Tuning a minibinder against a bacterial oxidoreductase

The starting design is a helical, 68-residue minibinder that rests two helices and their connecting loop against a bacterial oxidoreductase. Every structure and binding effect here is a computational prediction, with no experimental measurement behind it.

Target sequence: MDAFTDQPFRGNPAGVVLMTEPRPDEWMQQVAAELKHAETAFVDVTGGEVLPLRWFTPLAEVDLCGHATLAAAHVLGGTRRFSTRSGELVCNANRDGWVEMDFPADNPLPAELPAEVLPGVAPVSVARGVSDYLVEVGTAAEVRALAPDLDAVAALPARGLIVTAPGEAEGIDFVSRCFYPAVGVPEDPVTGSAHCALAPWWAARTGRSTLVGEQASVRGGVVRVTLRDDRVGLSGRAVQVLRGVLSV

Starting binder sequence: SNEQFIRFVRLAIFMIKNYSSPERKKKQLDELEEIIEEYLEEIDEDDVEDRKELEELLEKVKELKKEL

This is the structural model for those sequences.
Amino acid sequence: MDAFTDQPFRGNPAGVVLMTEPRPDEWMQQVAAELKHAETAFVDVTGGEVLPLRWFTPLAEVDLCGHATLAAAHVLGGTRRFSTRSGELVCNANRDGWVEMDFPADNPLPAELPAEVLPGVAPVSVARGVSDYLVEVGTAAEVRALAPDLDAVAALPARGLIVTAPGEAEGIDFVSRCFYPAVGVPEDPVTGSAHCALAPWWAARTGRSTLVGEQASVRGGVVRVTLRDDRVGLSGRAVQVLRGVLSV
Amino acid sequence: SNEQFIRFVRLAIFMIKNYSSPERKKKQLDELEEIIEEYLEEIDEDDVEDRKELEELLEKVKELKKEL
């Protein structure tokens, strides 16, 4: 599955495994290691109204993965409730091909960023959210062209760095790039959870609560955000690039 | 600049008031209070009007904290 895109080989790739019977944790970990996606979602489709959902990297289980959840919800279709290590998640796979997930808003606050992190860049504003630094620069072209010092990003007391600017293309309200070298992801193709901060950031600056962001990585992707009270609706499309059956 | 920081603080107060959960609101207001206080310690003493405005915003943060 490629999440946050309507085109194959764009967006953020994820594995989705539909389990028709209970499987041990070791089996899920071994399957994730074999598939080698950044994350693989495992859904127990024999569950009742609330489906068990878990996420594994090739090396370990993780507590939450937004793009793999979006991919899983797309495969299943309709409205789905998931039981996860981070609580219950509700996803709506709409008939128009959009999947919406609901997350807490992250209102970033003023912060300072060491100059070595973005050499040769003059930020418009610097902020800190719960997880990431967020830096606004002047233009979408600056976002596309910049090269952070990844060692300096990894040394930040944060998960990583979001860089963003106003959108220039029709239908794109903002652009972003996200860097997580400390967790082995130099640049993430599309970061759903970063949009928990990008949504309130751009809502405050545009006066609009529904916005469309492009994450301008090499693969690229699109996230629709809707700020509702203290929540963010994160919406994206997904495309299935491979379907099969595990022999094990 | 002071103008950019003041605008950011106004937006932050508005966003915390209207778009932060009750559970997170106190922590965010505490953090914003600290950020404003630290900025006031470093502001040029000749920036009298900017200092006054930041002091008013700081009082607004403190008032919002009392309403929790």

On the binder's first helix, F8 nestles among target residues P108, L109, P110, A127 and W201, while L11 and M15 lean on the target helix spanning P200 to R205. The binder's loop reaches the target's N107, D229 and D230, and its second helix covers target L109. Each mutant is built on and compared with the working design, the best so far.

Q: What do Q28->R and E38->D do to the second helix?

A: The mutant ranks higher and becomes the working design. Binder Q28 hydrogen bonds to the backbone of target N107. The longer arginine keeps that bond, adds one to the backbone of target R128 and lies against target L109, which binder L32 now also meets. Position 38 has no lasting contact either way, so R28 is the likelier contributor, though neither mutation is tested alone.

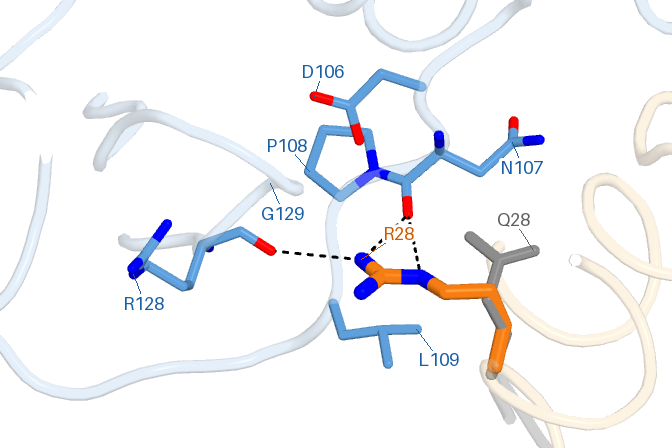
Q28->R near target N107, L109 and R128, with the old side chain gray, the new one orange and target residues blue. Each close-up shows one of several predicted models, with close polar atoms joined by dashes; only those that persist from model to model count as bonds in the text.

Q: What happens with F8->D on the first helix?

A: Computed binding goes up, and D8 is kept. The phenylalanine's broad hydrophobic contact gives way to a hydrogen bond with target S125 and a salt bridge with target R205. Binder Q4 also gains contact with target V124, and binder L11 with target A204. These gains apparently outweigh both the lost ring and a new closeness between the positive charges of binder R7 and target R205.

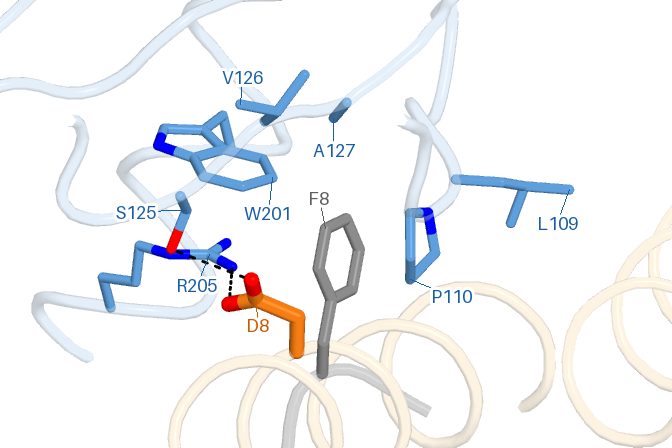
F8->D among target P110, S125, W201 and R205.

Q: How does L11->Q fare alongside E31->V?

A: It ranks far lower. Binder L11 rests against target A204 and R205; glutamine still meets A204 and hydrogen bonds to R205. On the second helix, V31 sits against target L109, which E31 only grazes. The contacts do not explain the drop, though a polar amide may be a poor replacement for leucine's nonpolar surface.

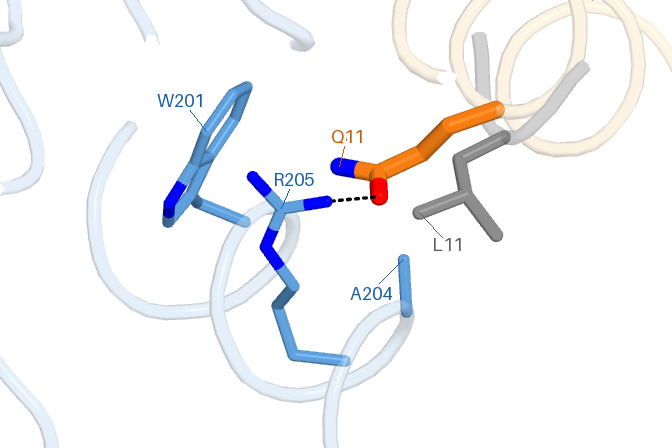
L11->Q beside target W201, A204 and R205.

Q: What about D8->N with R28->W?

A: This pair is predicted to weaken binding greatly, and the mutant cannot be placed reliably on the target. Asparagine lacks the charge that D8 offers target R205, and tryptophan is unlikely to reproduce R28's bond to the backbone of target N107. Either loss could matter.

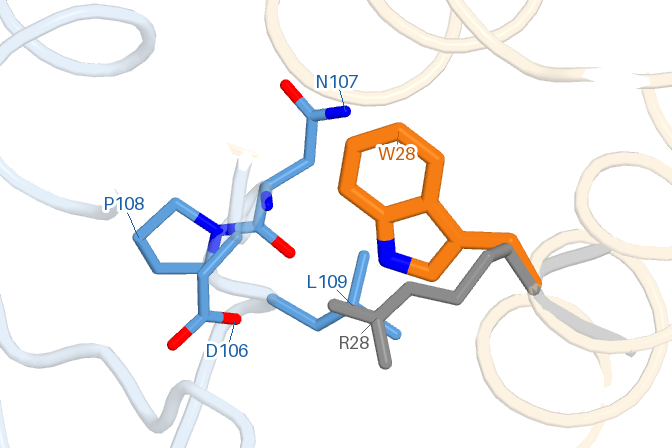
R28->W laid onto the earlier design's pose, near target N107 and L109.

Q: What follows from A12->E and Y19->F?

A: Computed binding falls sharply, leaving no dependable model of the complex. Binder A12 brushes target L109 and P110, where a larger, charged residue may fit badly. In the loop, binder Y19 lies against target L227 and D229 and bonds through its backbone to target N107; phenylalanine removes only its hydroxyl. This mutant alone cannot separate the two effects.

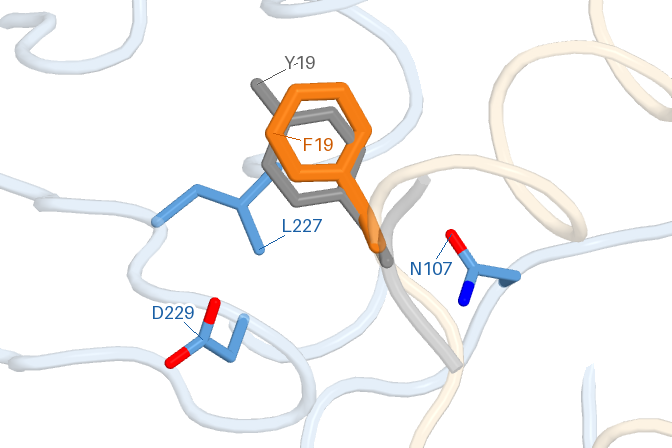
Y19->F laid onto the earlier design's pose, near target N107, L227 and D229.

Q: And Y19->R together with R24->I?

A: The mutant ranks far lower, and its placement is uncertain. It gives up the ring that meets target L227 and D229, along with a second-helix arginine lightly touching target P104, A105 and V130. Losing either the aromatic surface or that positive charge near an acidic region could be responsible.

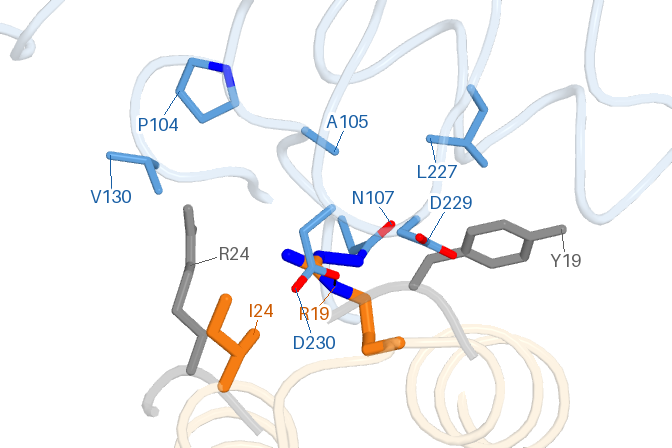
Y19->R and R24->I near target A105, N107, D229 and D230.

Q: How does Y19->F behave when paired with R7->V?

A: Computed binding is about unchanged, so the working design stays. F19 retains the tyrosine's contacts, while V7 removes a positive charge near target R205 and makes no lasting contact. The hydroxyl looks dispensable here, which points to A12->E as the likelier problem in the earlier pair.

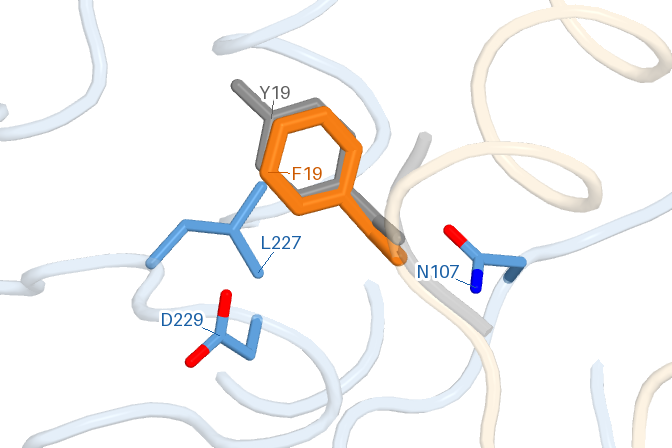
Y19->F beside target N107, L227 and D229.

Q: What comes of E31->V and I35->Y on the second helix?

A: They are expected to reduce affinity greatly, and no reliable bound arrangement emerges. Binder I35 rests on target L109, where tyrosine may be too bulky. However, E31->V has now appeared in two heavy losses, so it may share the blame.

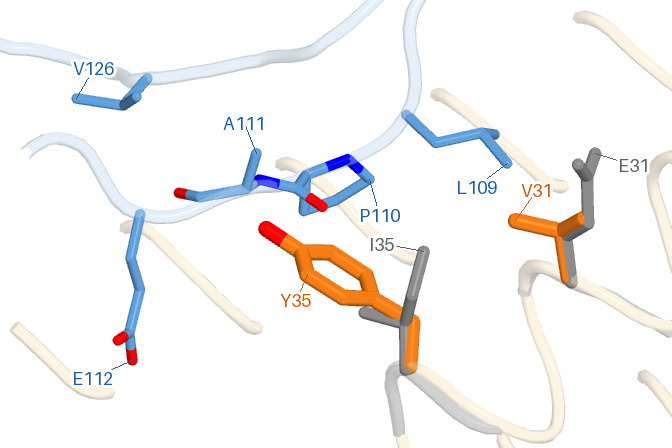
I35->Y and E31->V laid onto the earlier design's pose, near target L109, P110 and E112.

Q: What is the effect of R28->K with E31->R?

A: Computed binding goes far down, again without a trustworthy placement. Lysine keeps the charge but lacks arginine's flat, branched tip, which may suit bonding to target N107 while lying on L109. Reversing the charge at binder position 31 also puts two positive residues one helical turn apart.

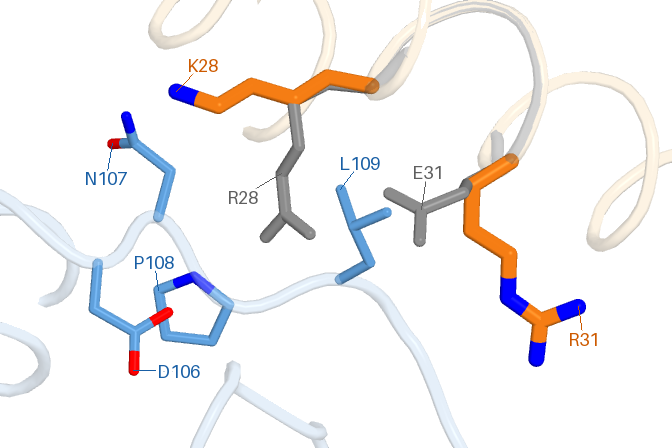
R28->K and E31->R laid onto the earlier design's pose, near target N107 and L109.

Q: What does S20->P do in the loop?

A: It ranks far lower. Binder S20 only skims target N107 and D230. Proline settles against target D229 and D230, and binder Y19 and R24 also gain contact with D230, but Y19 loses its hold on target N107, L227 and D229. Proline's restricted backbone may force the loop into a less favorable shape.

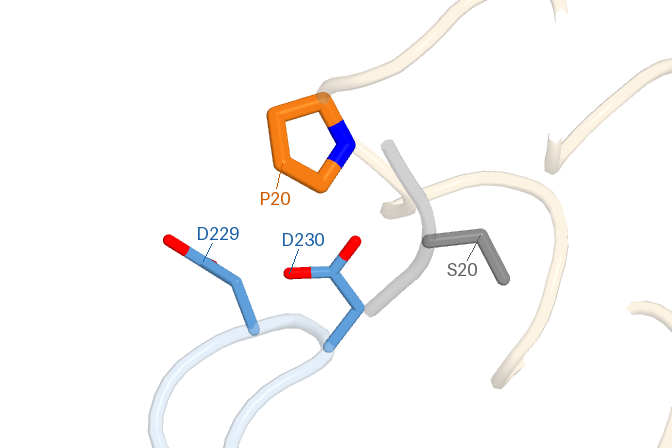
S20->P near target D229 and D230, with the old binder laid onto the new pose.

Q: What about S20->K, combined with F14->K?

A: The pair is predicted to strengthen binding, and both mutations are carried forward. K20 lies against target D229 and forms a backbone hydrogen bond with D230, plausibly helped by its positive charge beside two acids. K14 just reaches target A204, where F14 has no lasting contact. Binder Y19 shifts from target L227 toward N107 and D230, and binder M15 leaves target P200. Neither lysine can be credited alone.

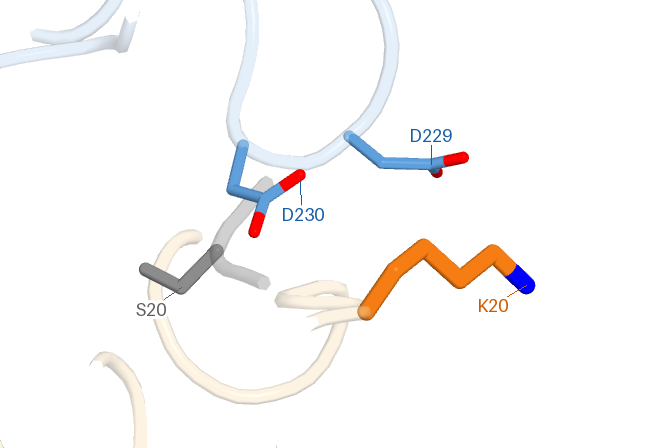
S20->K near target D229 and D230, with the old binder laid onto the new pose.

Q: How does Y19->R do by itself?

A: Computed binding drops steeply. Like the tyrosine, arginine hydrogen bonds to target N107 and touches D230, and it adds a bond to the backbone of target D106. But the packing against N107 disappears, and binder R24 loses its salt bridge and hydrogen bond to target D230. Another positive charge here may disrupt its neighbors.

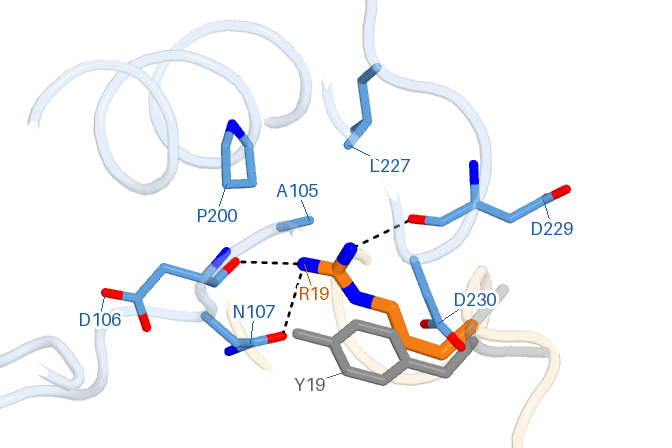
Y19->R among target D106, N107 and D230.

Q: What happens with L11->S and M15->L on the first helix?

A: This mutant ranks lower. The small serine hardly reaches target A204 and R205, which L11 covers. Binder position 15 keeps target A204 and trades L227 for N107 and P200. Lost packing at position 11 is a plausible cause, consistent with the earlier glutamine mutant, though neither isolates it.

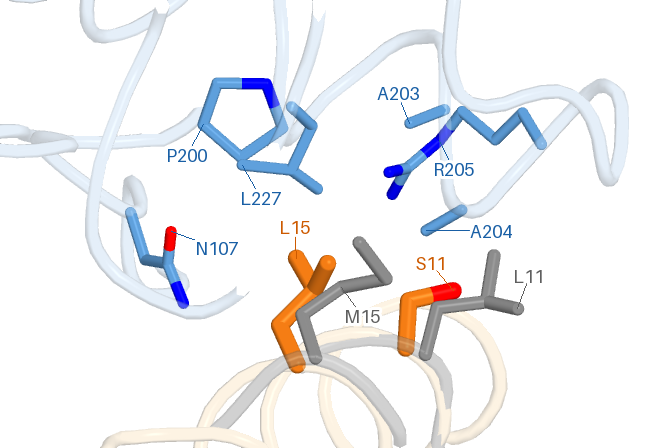
M15->L and L11->S near target N107, P200, A204 and R205.

Q: What if K20->S is combined with E31->K?

A: The ranking is about level, and neither mutation is kept. Serine still hydrogen bonds to target D230 but gives up D229, while K31 makes fuller contact with target L109. Binder Y19 loses its bond to target N107. Gains and losses may cancel, or both may be small.

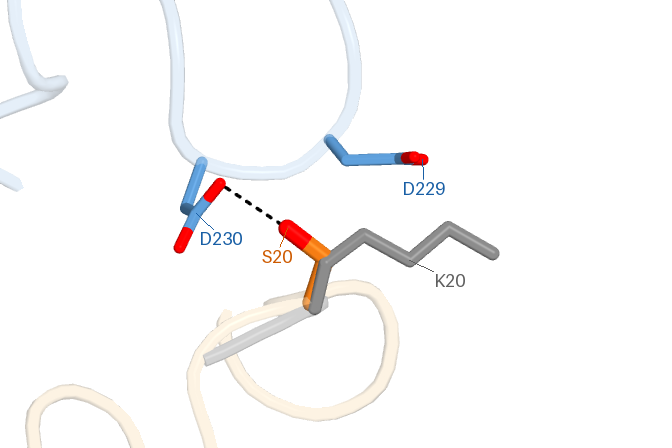
K20->S beside target D229 and D230.

Q: How do Q4->V and M15->V affect the design?

A: They are expected to enhance affinity, and both join the working design. V4 gives up glutamine's bond to the backbone of target V124 and only grazes V124 and S125. V15 fits against target N107 and P200 in place of A204 and L227, while binder Y19 stops leaning on N107. A compact side chain may suit position 15, although the valines are only tested together.

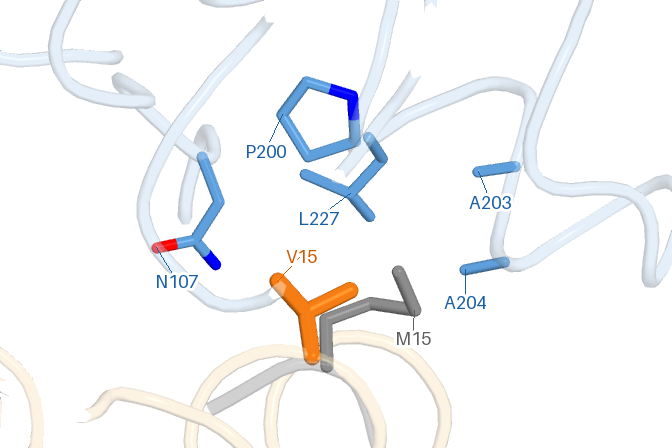
M15->V among target N107, P200, A204 and L227.

Q: What does Y19->K do?

A: It is predicted to weaken binding substantially. The tyrosine rests on target D230, whereas lysine lies against N107. Binder N18 and K20 gain contacts with target D229 and D230 respectively, but binder S21 loses its hydrogen bond to D230, and binder R24 loses its bonds to the target backbone at A105 and D230. As with arginine, the ring's removal seems to unsettle the surrounding network.

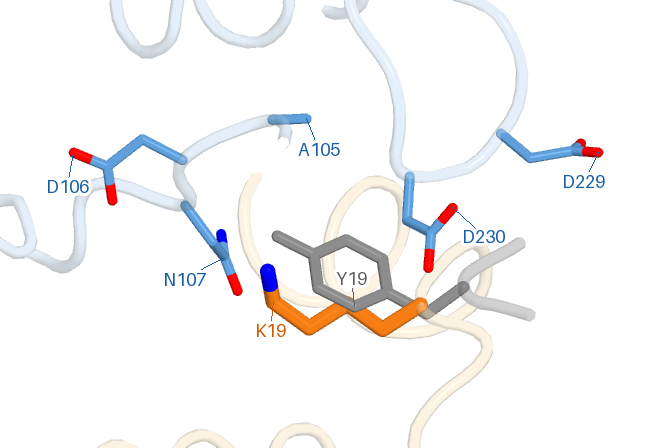
Y19->K near target A105, N107 and D230.

The best design overall carries Q4->V, F8->D, F14->K, M15->V, S20->K, Q28->R and E38->D. It ranks far higher than the start, and its interface is predicted with confidence.

Final binder sequence: SNEVFIRDVRLAIKVIKNYKSPERKKKRLDELEEIIEDYLEEIDEDDVEDRKELEELLEKVKELKKEL

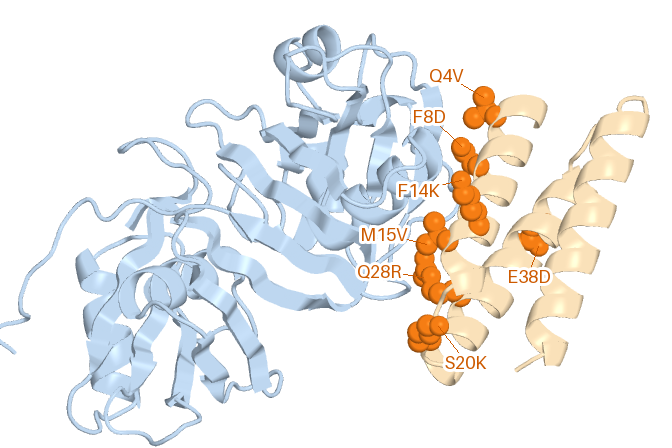
The final complex, with the target pale blue, the binder pale orange and side chains that differ from the start as orange spheres.

On the binder's first helix, the predictions favor an aspartate at position 8 facing target S125 and R205, the one gain traced to a single mutation. Paired mutations suggest leucine at 11 against target A204 and R205, and a compact nonpolar residue at 15 against target N107 and P200. In the loop, they favor an aromatic ring at 19, with binder K20, S21 and nearby R24 bonding to target D230. On the second helix, they favor arginine at 28 for the backbone of target N107, with binder L32 and I35 covering target L109.

The clearest things to avoid in the binder are a positive residue at 19 and proline at 20. Less certainly, because the mutations come in pairs, the predictions also disfavor polar residues at 11, glutamate at 12, valine at 31, a bulky ring at 35, and replacing D8, R24 or R28.